Researcher: The target is poly(3-hydroxybutyrate) depolymerase from Rhodocyclales, possibly just one domain of it.

Target sequence: MSDIVITRKHTLGLRKARAAAERVAADLQARFDLVYTWSDSNSLVFDRPGVAGQLALARHEVALTVRLGLFYRPFRAALEDEIHAYFDREFAG

Starting nanobody: QVQLVESGGGLVQPGRSLRLSCAASGYTIIGKPAAWYRQAPGKQRELVASILGSGLTVYADSVKGRFTISRDNGKNTVYLQMNSLKPEDTAVYYCNVDAGRYWGQGTQVTVSS

Folding the sequences together gives this model.
Amino acid sequence: MSDIVITRKHTLGLRKARAAAERVAADLQARFDLVYTWSDSNSLVFDRPGVAGQLALARHEVALTVRLGLFYRPFRAALEDEIHAYFDREFAG
Amino acid sequence: QVQLVESGGGLVQPGRSLRLSCAASGYTIIGKPAAWYRQAPGKQRELVASILGSGLTVYADSVKGRFTISRDNGKNTVYLQMNSLKPEDTAVYYCNVDAGRYWGQGTQVTVSS
Repeated sequence: MSDIVITRKHTLGLRKARAAAERVAADLQARFDLVYTWSDSNSLVFDRPGVAGQLALARHEVALTVRLGLFYRPFRAALEDEIHAYFDREFAG
Repeated sequence: QVQLVESGGGLVQPGRSLRLSCAASGYTIIGKPAAWYRQAPGKQRELVASILGSGLTVYADSVKGRFTISRDNGKNTVYLQMNSLKPEDTAVYYCNVDAGRYWGQGTQVTVSS
């Protein structure tokens, strides 16, 4: 079971959505030391000890799932709130 | 090789304060999660406080408002300020860095009349 599940609609189209996803991933890497990799054209995977996640893009939707290990579970709500803020900023259009 | 060395424990009366330090060597703690755990005799190790690289913190309910986790990146050190100590806080306190990867050997805190 994933600890965080977020789905958002967007109107960016895939090219702009990829750019937005990369900006979110870069910010998460800088703030939380999450290494990220594109696993295919429309999917990002990221992890560190205790965190595993995937961001999947579609033409009109972005979906994120994150599984949290024991150290990170107490932070779930705060992390989810921060991710929503990133999505609000990057996928609003 | 990575070492985490805790210090600052001791025997104190209830209501007093202690500050625990966890000095890291061989590993840079900047940006990494850190935590303090404690283990009393006959009990399981429990989380006391944790801090993420972003500065987000979480505390066990039993210590909220009394304990504060912090870090000094220039000294590569994590701290636990423990105020208003109670006998129930008696335990060995362990420093952890990088979400379970590195552990210190522990420092004893005893709160007793």

Modeller: All structures here are predictions, and the binding outcomes are computed from them rather than measured.

Researcher: Numbering sequentially along each chain, what does G100M/R101G do in the nanobody's CDR3?

Modeller: It is predicted to be harmful. Neither original residue touches the target consistently, and the variant cannot be placed reliably, so the contacts offer no explanation. The starting design remains the template for further mutations.

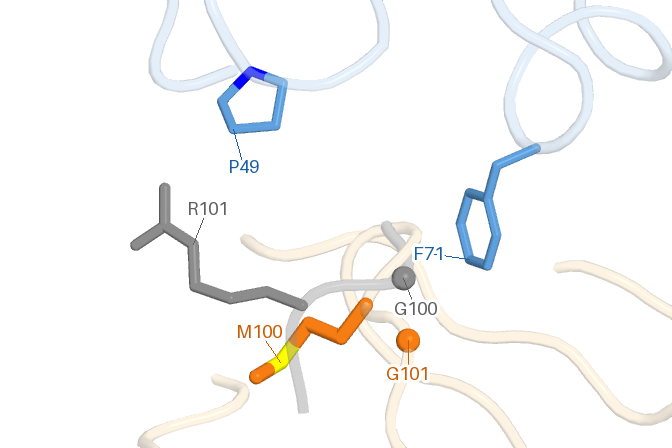
G100M/R101G near target P49 and F71, with old side chains gray, new ones orange and target residues blue. In every panel, a dashed line is a polar contact in that particular model; the text follows the consensus of the predictions, so the two can differ.

Researcher: And A99L, in the same loop?

Modeller: The predicted effect is neutral. Leucine keeps alanine's contacts with target F71 and Y72 and reaches P49, but nanobody S50 loses target F75. The gain and loss may cancel, and the template keeps A99.

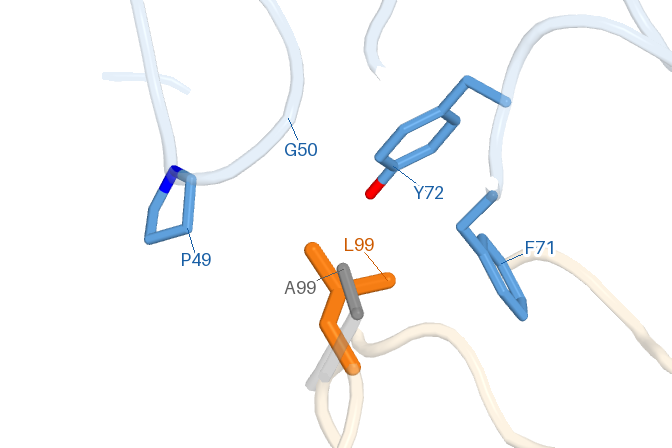
A99L with target P49, F71 and Y72.

Researcher: What about L52Q in CDR2?

Modeller: The modelled interaction gets weaker. Leucine sits against target F32, Y72 and F75, whereas glutamine yields no dependable binding arrangement. A polar amide probably suits those aromatic rings poorly.

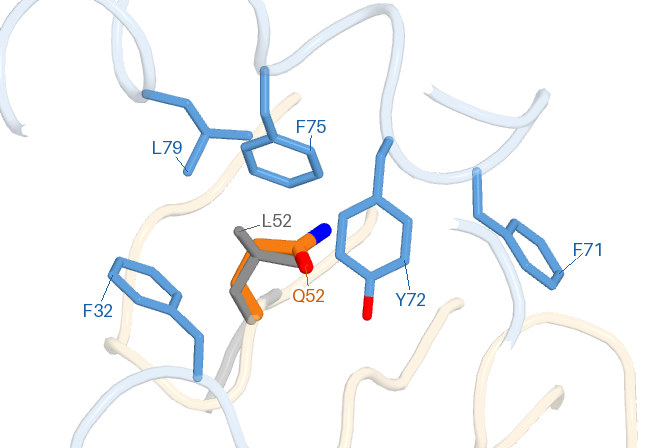
L52Q overlaid on the template's pose, with target F32, Y72 and F75.

Researcher: How does G31T/P33L fare in CDR1?

Modeller: It is predicted to be helpful, and becomes the template. Proline only grazes target R48 and Y72, while leucine settles against Y72 and F75. Framework L47 also gains target P74. Threonine, like the glycine before it, touches lightly, around target A30 to D33. Better hydrophobic contact is a plausible cause, though the mutations are not separated.

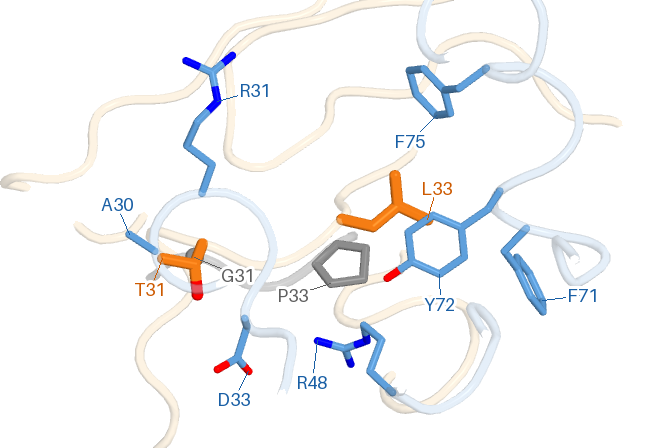
G31T/P33L with target R31, D33, Y72 and F75.

Researcher: What happens with S50F in CDR2?

Modeller: Predicted binding gets much weaker. Serine already lies against target F75, and with phenylalanine no convincing complex emerges. There may be no room for another ring.

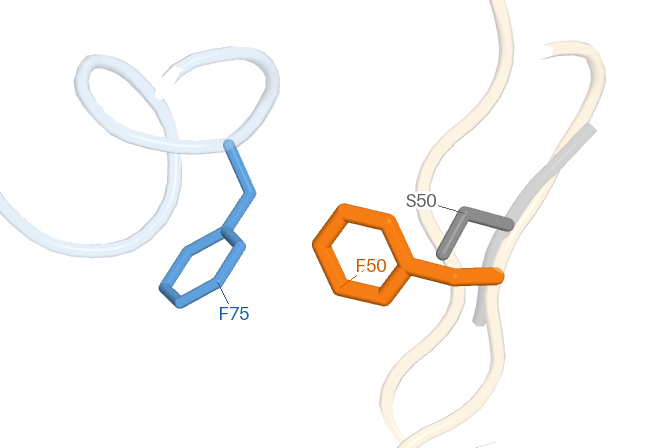
S50F beside target F75.

Researcher: And K32I/S54N, across CDR1 and CDR2?

Modeller: The pair is predicted to be harmful. Lysine forms a salt bridge with target D33, despite lying near the positive R48; isoleucine merely brushes R48. Asparagine keeps serine's contact with target F32 and adds a hydrogen bond to E82, which perhaps cannot make up for the lost bridge.

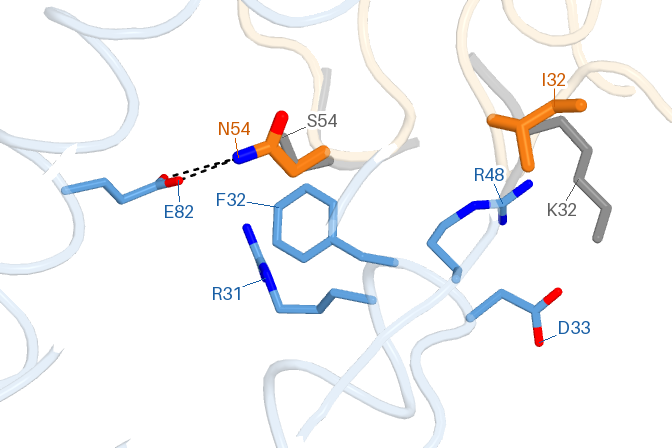
K32I/S54N with target F32, D33, R48 and E82.

Researcher: What does L33E/I51P do in those loops?

Modeller: The modelled interaction weakens sharply, with no reliable placement. Glutamate would put a charge where leucine meets target Y72 and F75. Isoleucine only skims F75, but proline could distort the backbone there. Either mutation might be responsible.

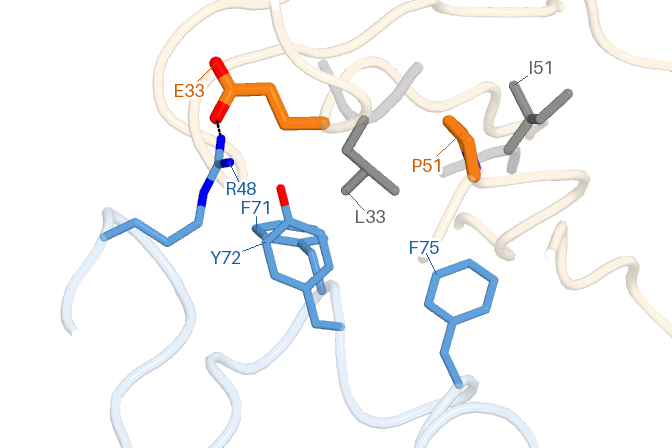
L33E/I51P with target Y72 and F75.

Researcher: How about L52V?

Modeller: The modelled interaction gets stronger, and the template takes V52. Valine keeps target F32 and F75 but gives up Y72. Nanobody S54 shifts from target F32 to R31, and nanobody D98 now lies near the like-charged target D33. The contacts show no obvious gain, but a shorter hydrophobic side chain may let CDR2 sit better.

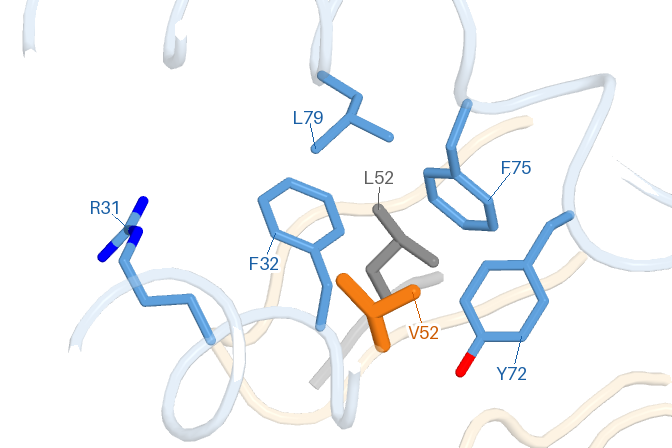
L52V with target R31, F32, Y72 and F75.

Researcher: And T31P/G53A, in CDR1 and CDR2?

Modeller: This is predicted to be helpful, and both mutations join the template. Proline rests on target D33, which threonine hardly reached. Alanine turns glycine's faint touch on target R31 into close contact, with a hydrogen bond between their backbones. Both replacements restrict backbone motion, which may steady the loops.

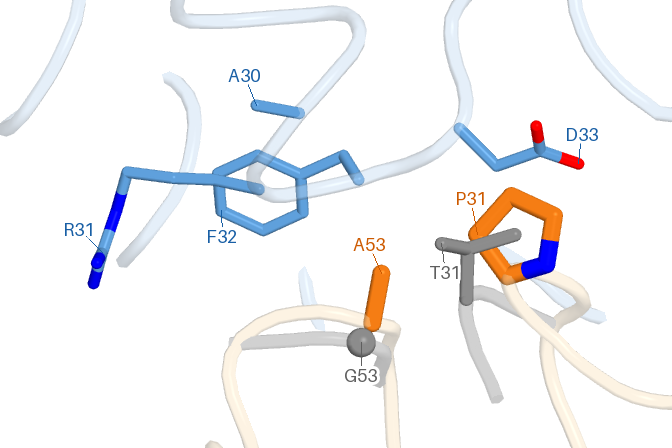
T31P/G53A with target R31 and D33.

Researcher: What comes of V52F/D98R, in CDR2 and CDR3?

Modeller: It is predicted to be very harmful, and the nanobody's position becomes uncertain. Phenylalanine may crowd target F32 and F75, where valine fits. Aspartate forms a salt bridge with target R48, which arginine would presumably repel. The trial cannot separate these effects.

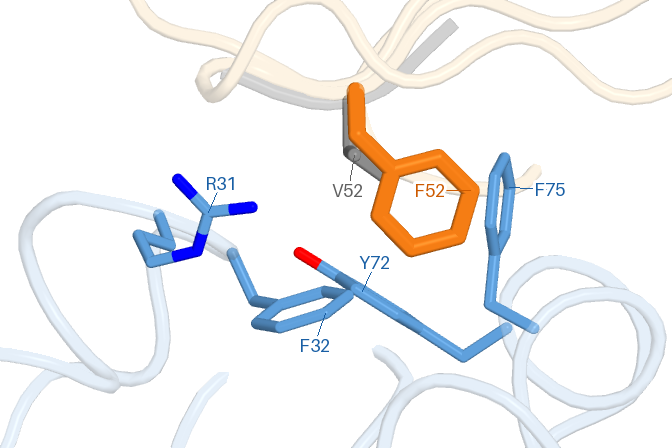
V52F overlaid on the template's pose, with target F32, Y72 and F75.

Researcher: And I51V/A99W?

Modeller: Modelled binding is far weaker, and no trustworthy complex forms. I51 has only marginal contact with target F75, while A99 lies against F71 and Y72. Leucine was tolerated at 99, but tryptophan may be too bulky. A contribution from valine cannot be excluded.

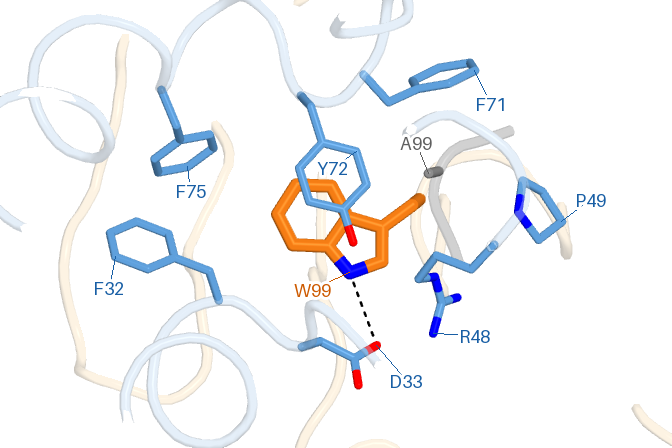
A99W with target P49, F71 and Y72.

Researcher: What about D98W/G100M in CDR3?

Modeller: The prediction is strongly harmful, again without a settled binding arrangement. Tryptophan cannot make aspartate's salt bridge with target R48, and methionine adds bulk where glycine grazes F71. G100M has now featured in two weaker variants, though never alone.

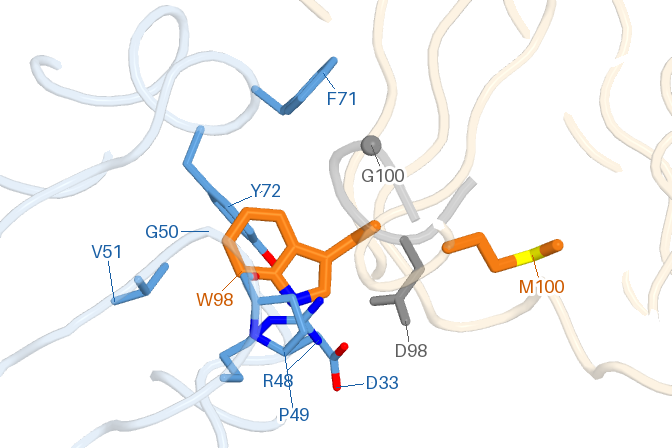
D98W/G100M overlaid on the template's pose, with target D33, R48 and F71.

Researcher: What does K32L do by itself?

Modeller: The modelled interaction gets much weaker. The salt bridge to target D33 disappears, and leucine scarcely reaches D33 or R48, although nanobody L33 gains target F71. This single mutation suggests that lysine's pairing with D33 outweighs any repulsion from R48.

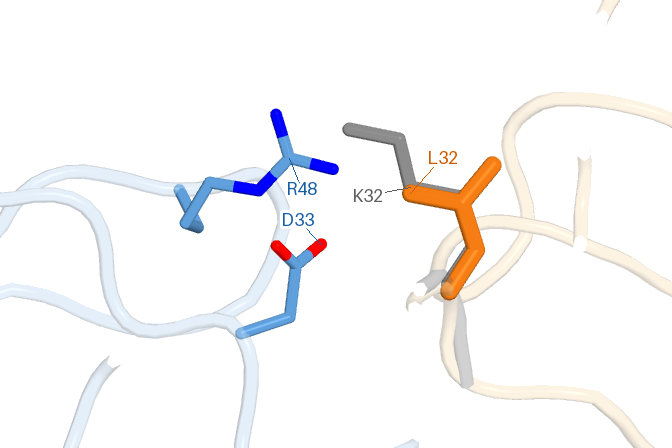
K32L with target D33 and R48.

Researcher: And P31R/D98E?

Modeller: Together they are predicted to be harmful. Arginine trades proline's contact with target D33 for a hydrogen bond to the A30 backbone. Glutamate keeps the R48 salt bridge and avoids D33's negative charge. Nanobody L33, A53 and A99 gain contacts, but L47 loses target P74 and L56 loses target F32. With such mixed changes, the cause is unclear.

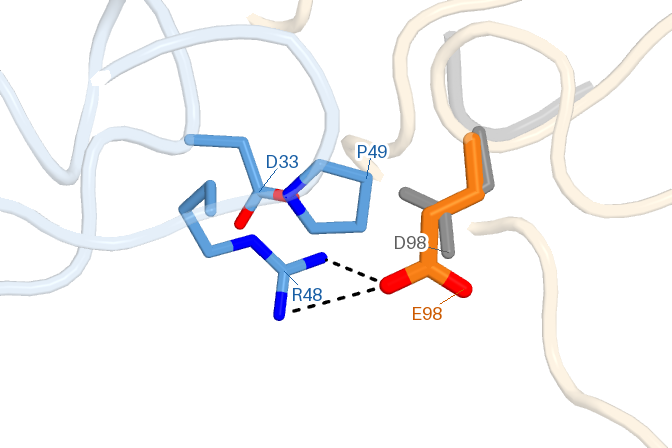
D98E with target D33, R48 and P49.

Researcher: How does K32F/N96G fare, in CDR1 and CDR3?

Modeller: Predicted binding drops steeply. Phenylalanine lies against target R48 but cannot form the D33 salt bridge, and glycine loses most of asparagine's contact with target F71. Nanobody P31 leaves target D33, V52 leaves target F32, and A53 switches its backbone hydrogen bond from target R31 to D33. New F71 contacts from nanobody L33 and A35 apparently do not compensate.

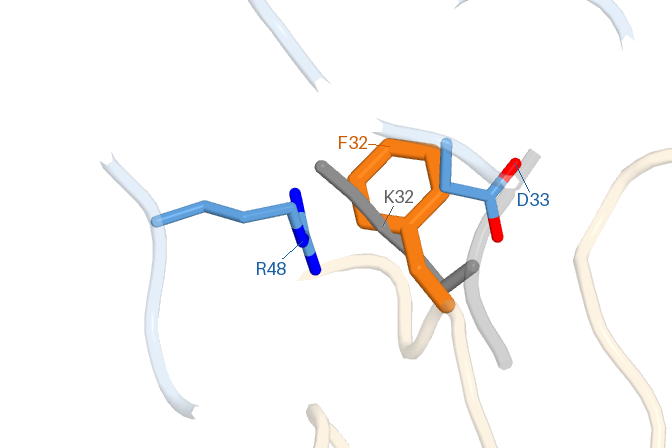
K32F with target D33 and R48.

Researcher: What about L33M/S50N?

Modeller: That is predicted to be very harmful. Methionine keeps leucine's contacts with target Y72 and F75 and adds F71. Asparagine stays on F75, as serine did, and hydrogen-bonds to the F71 backbone. These contacts do not explain the decline, and they show that touching more of the target need not improve a design.

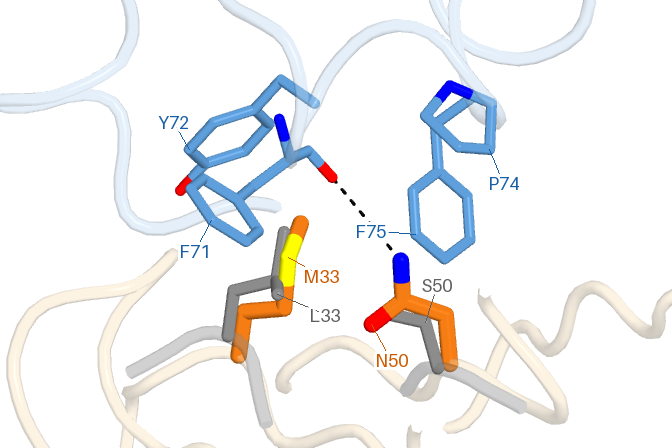
L33M/S50N with target F71, Y72 and F75.

Researcher: And restoring the original CDR2 residues with V52L/A53G?

Modeller: The modelled interaction becomes far weaker. Leucine regains target Y72 alongside F32 and F75, but glycine has no stable contact, so alanine's fit against target R31 and its backbone hydrogen bond are gone.

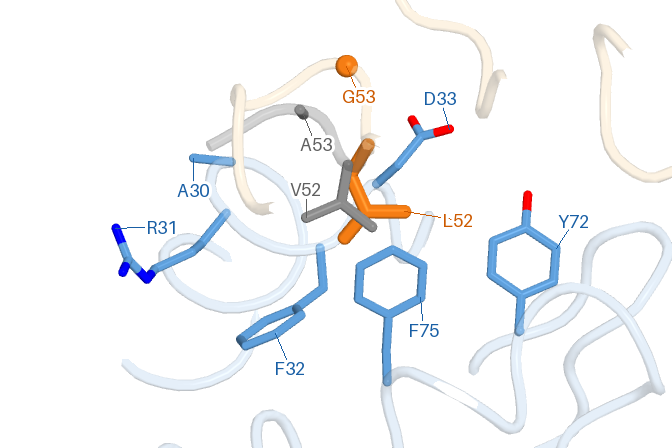
V52L/A53G with target R31, F32, Y72 and F75.

Researcher: What if V52L is made alone?

Modeller: It too is predicted to be very harmful. Leucine again reaches target Y72, and nanobody L33 gains F71. Yet A53, although unchanged, loses both its contact and its hydrogen bond with target R31. The longer side chain at 52 may hold the loop away from that helix.

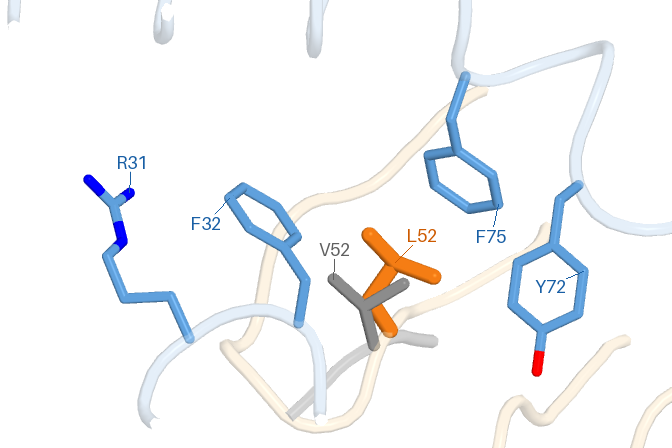
V52L with target R31, F32, Y72 and F75.

Researcher: And L33P/A53T?

Modeller: Modelled binding gets weaker. Proline touches target D33 and F71 in place of leucine's Y72 and F75. Threonine preserves alanine's interactions with target R31 and adds F32. Nanobody A35, S50 and V52 gain target F71, while Y37 loses it and P31 loses target D33. Losing leucine's aromatic partners is a plausible cause, but threonine is not tested alone.

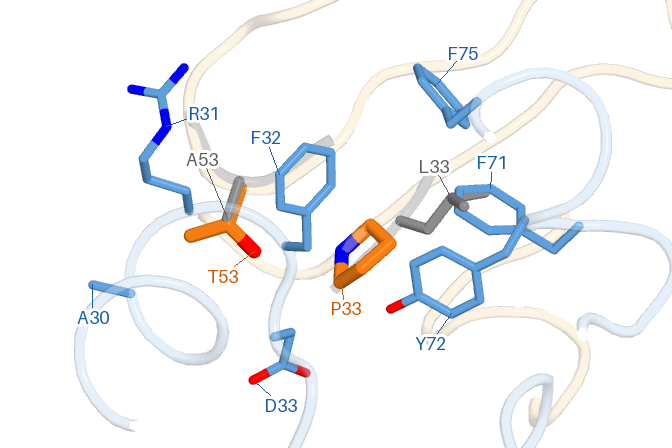
L33P/A53T with target R31, D33, F71, Y72 and F75.

Researcher: Which design is best overall?

Modeller: The template formed by T31P/G53A, which carries G31P/P33L/L52V/G53A relative to the start. Its predicted binding is far stronger than the starting design's, with moderate confidence in the interface.

Final nanobody: QVQLVESGGGLVQPGRSLRLSCAASGYTIIPKLAAWYRQAPGKQRELVASIVASGLTVYADSVKGRFTISRDNGKNTVYLQMNSLKPEDTAVYYCNVDAGRYWGQGTQVTVSS

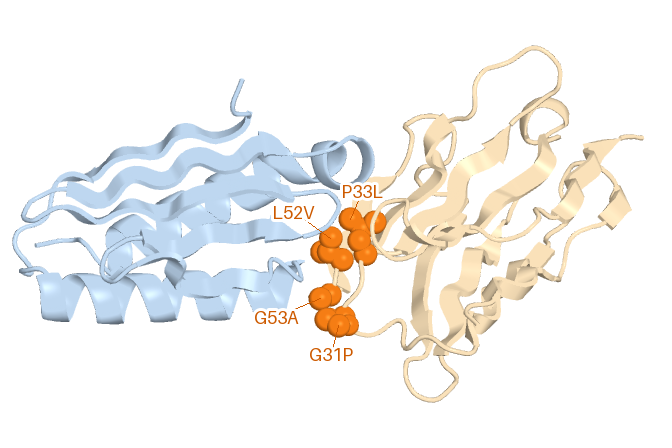
The final complex, with the target pale blue, the nanobody pale orange and side chains that differ from the start as orange spheres.

Researcher: What does this target want from a binder?

Modeller: The predictions favor modestly sized, mostly hydrophobic side chains against the target's helical patch of F32, F71, Y72, P74 and F75. Nanobody L33 covers Y72 and F75, while V52 and L56 meet F32 and F75. L47, S50 and V58 lie along P74 and F75, and Y37, N96, A99 and W103 surround F71. Position 52 does best with compact valine, and position 50 with small serine.

At the edge, they favor P31 against target D33, and A53 and S54 forming backbone hydrogen bonds with target R31. They also favor keeping the salt bridges from nanobody K32 to target D33 and from nanobody D98 to target R48, with the clearer evidence for lysine.

The things to avoid, in these predictions, are a hydrophobic residue at 32, leucine or glutamine at 52, and phenylalanine at 50. Large rings at 52, 98 or 99, arginine at 98 and glutamate at 33 also look unfavorable, though each appears only alongside another mutation.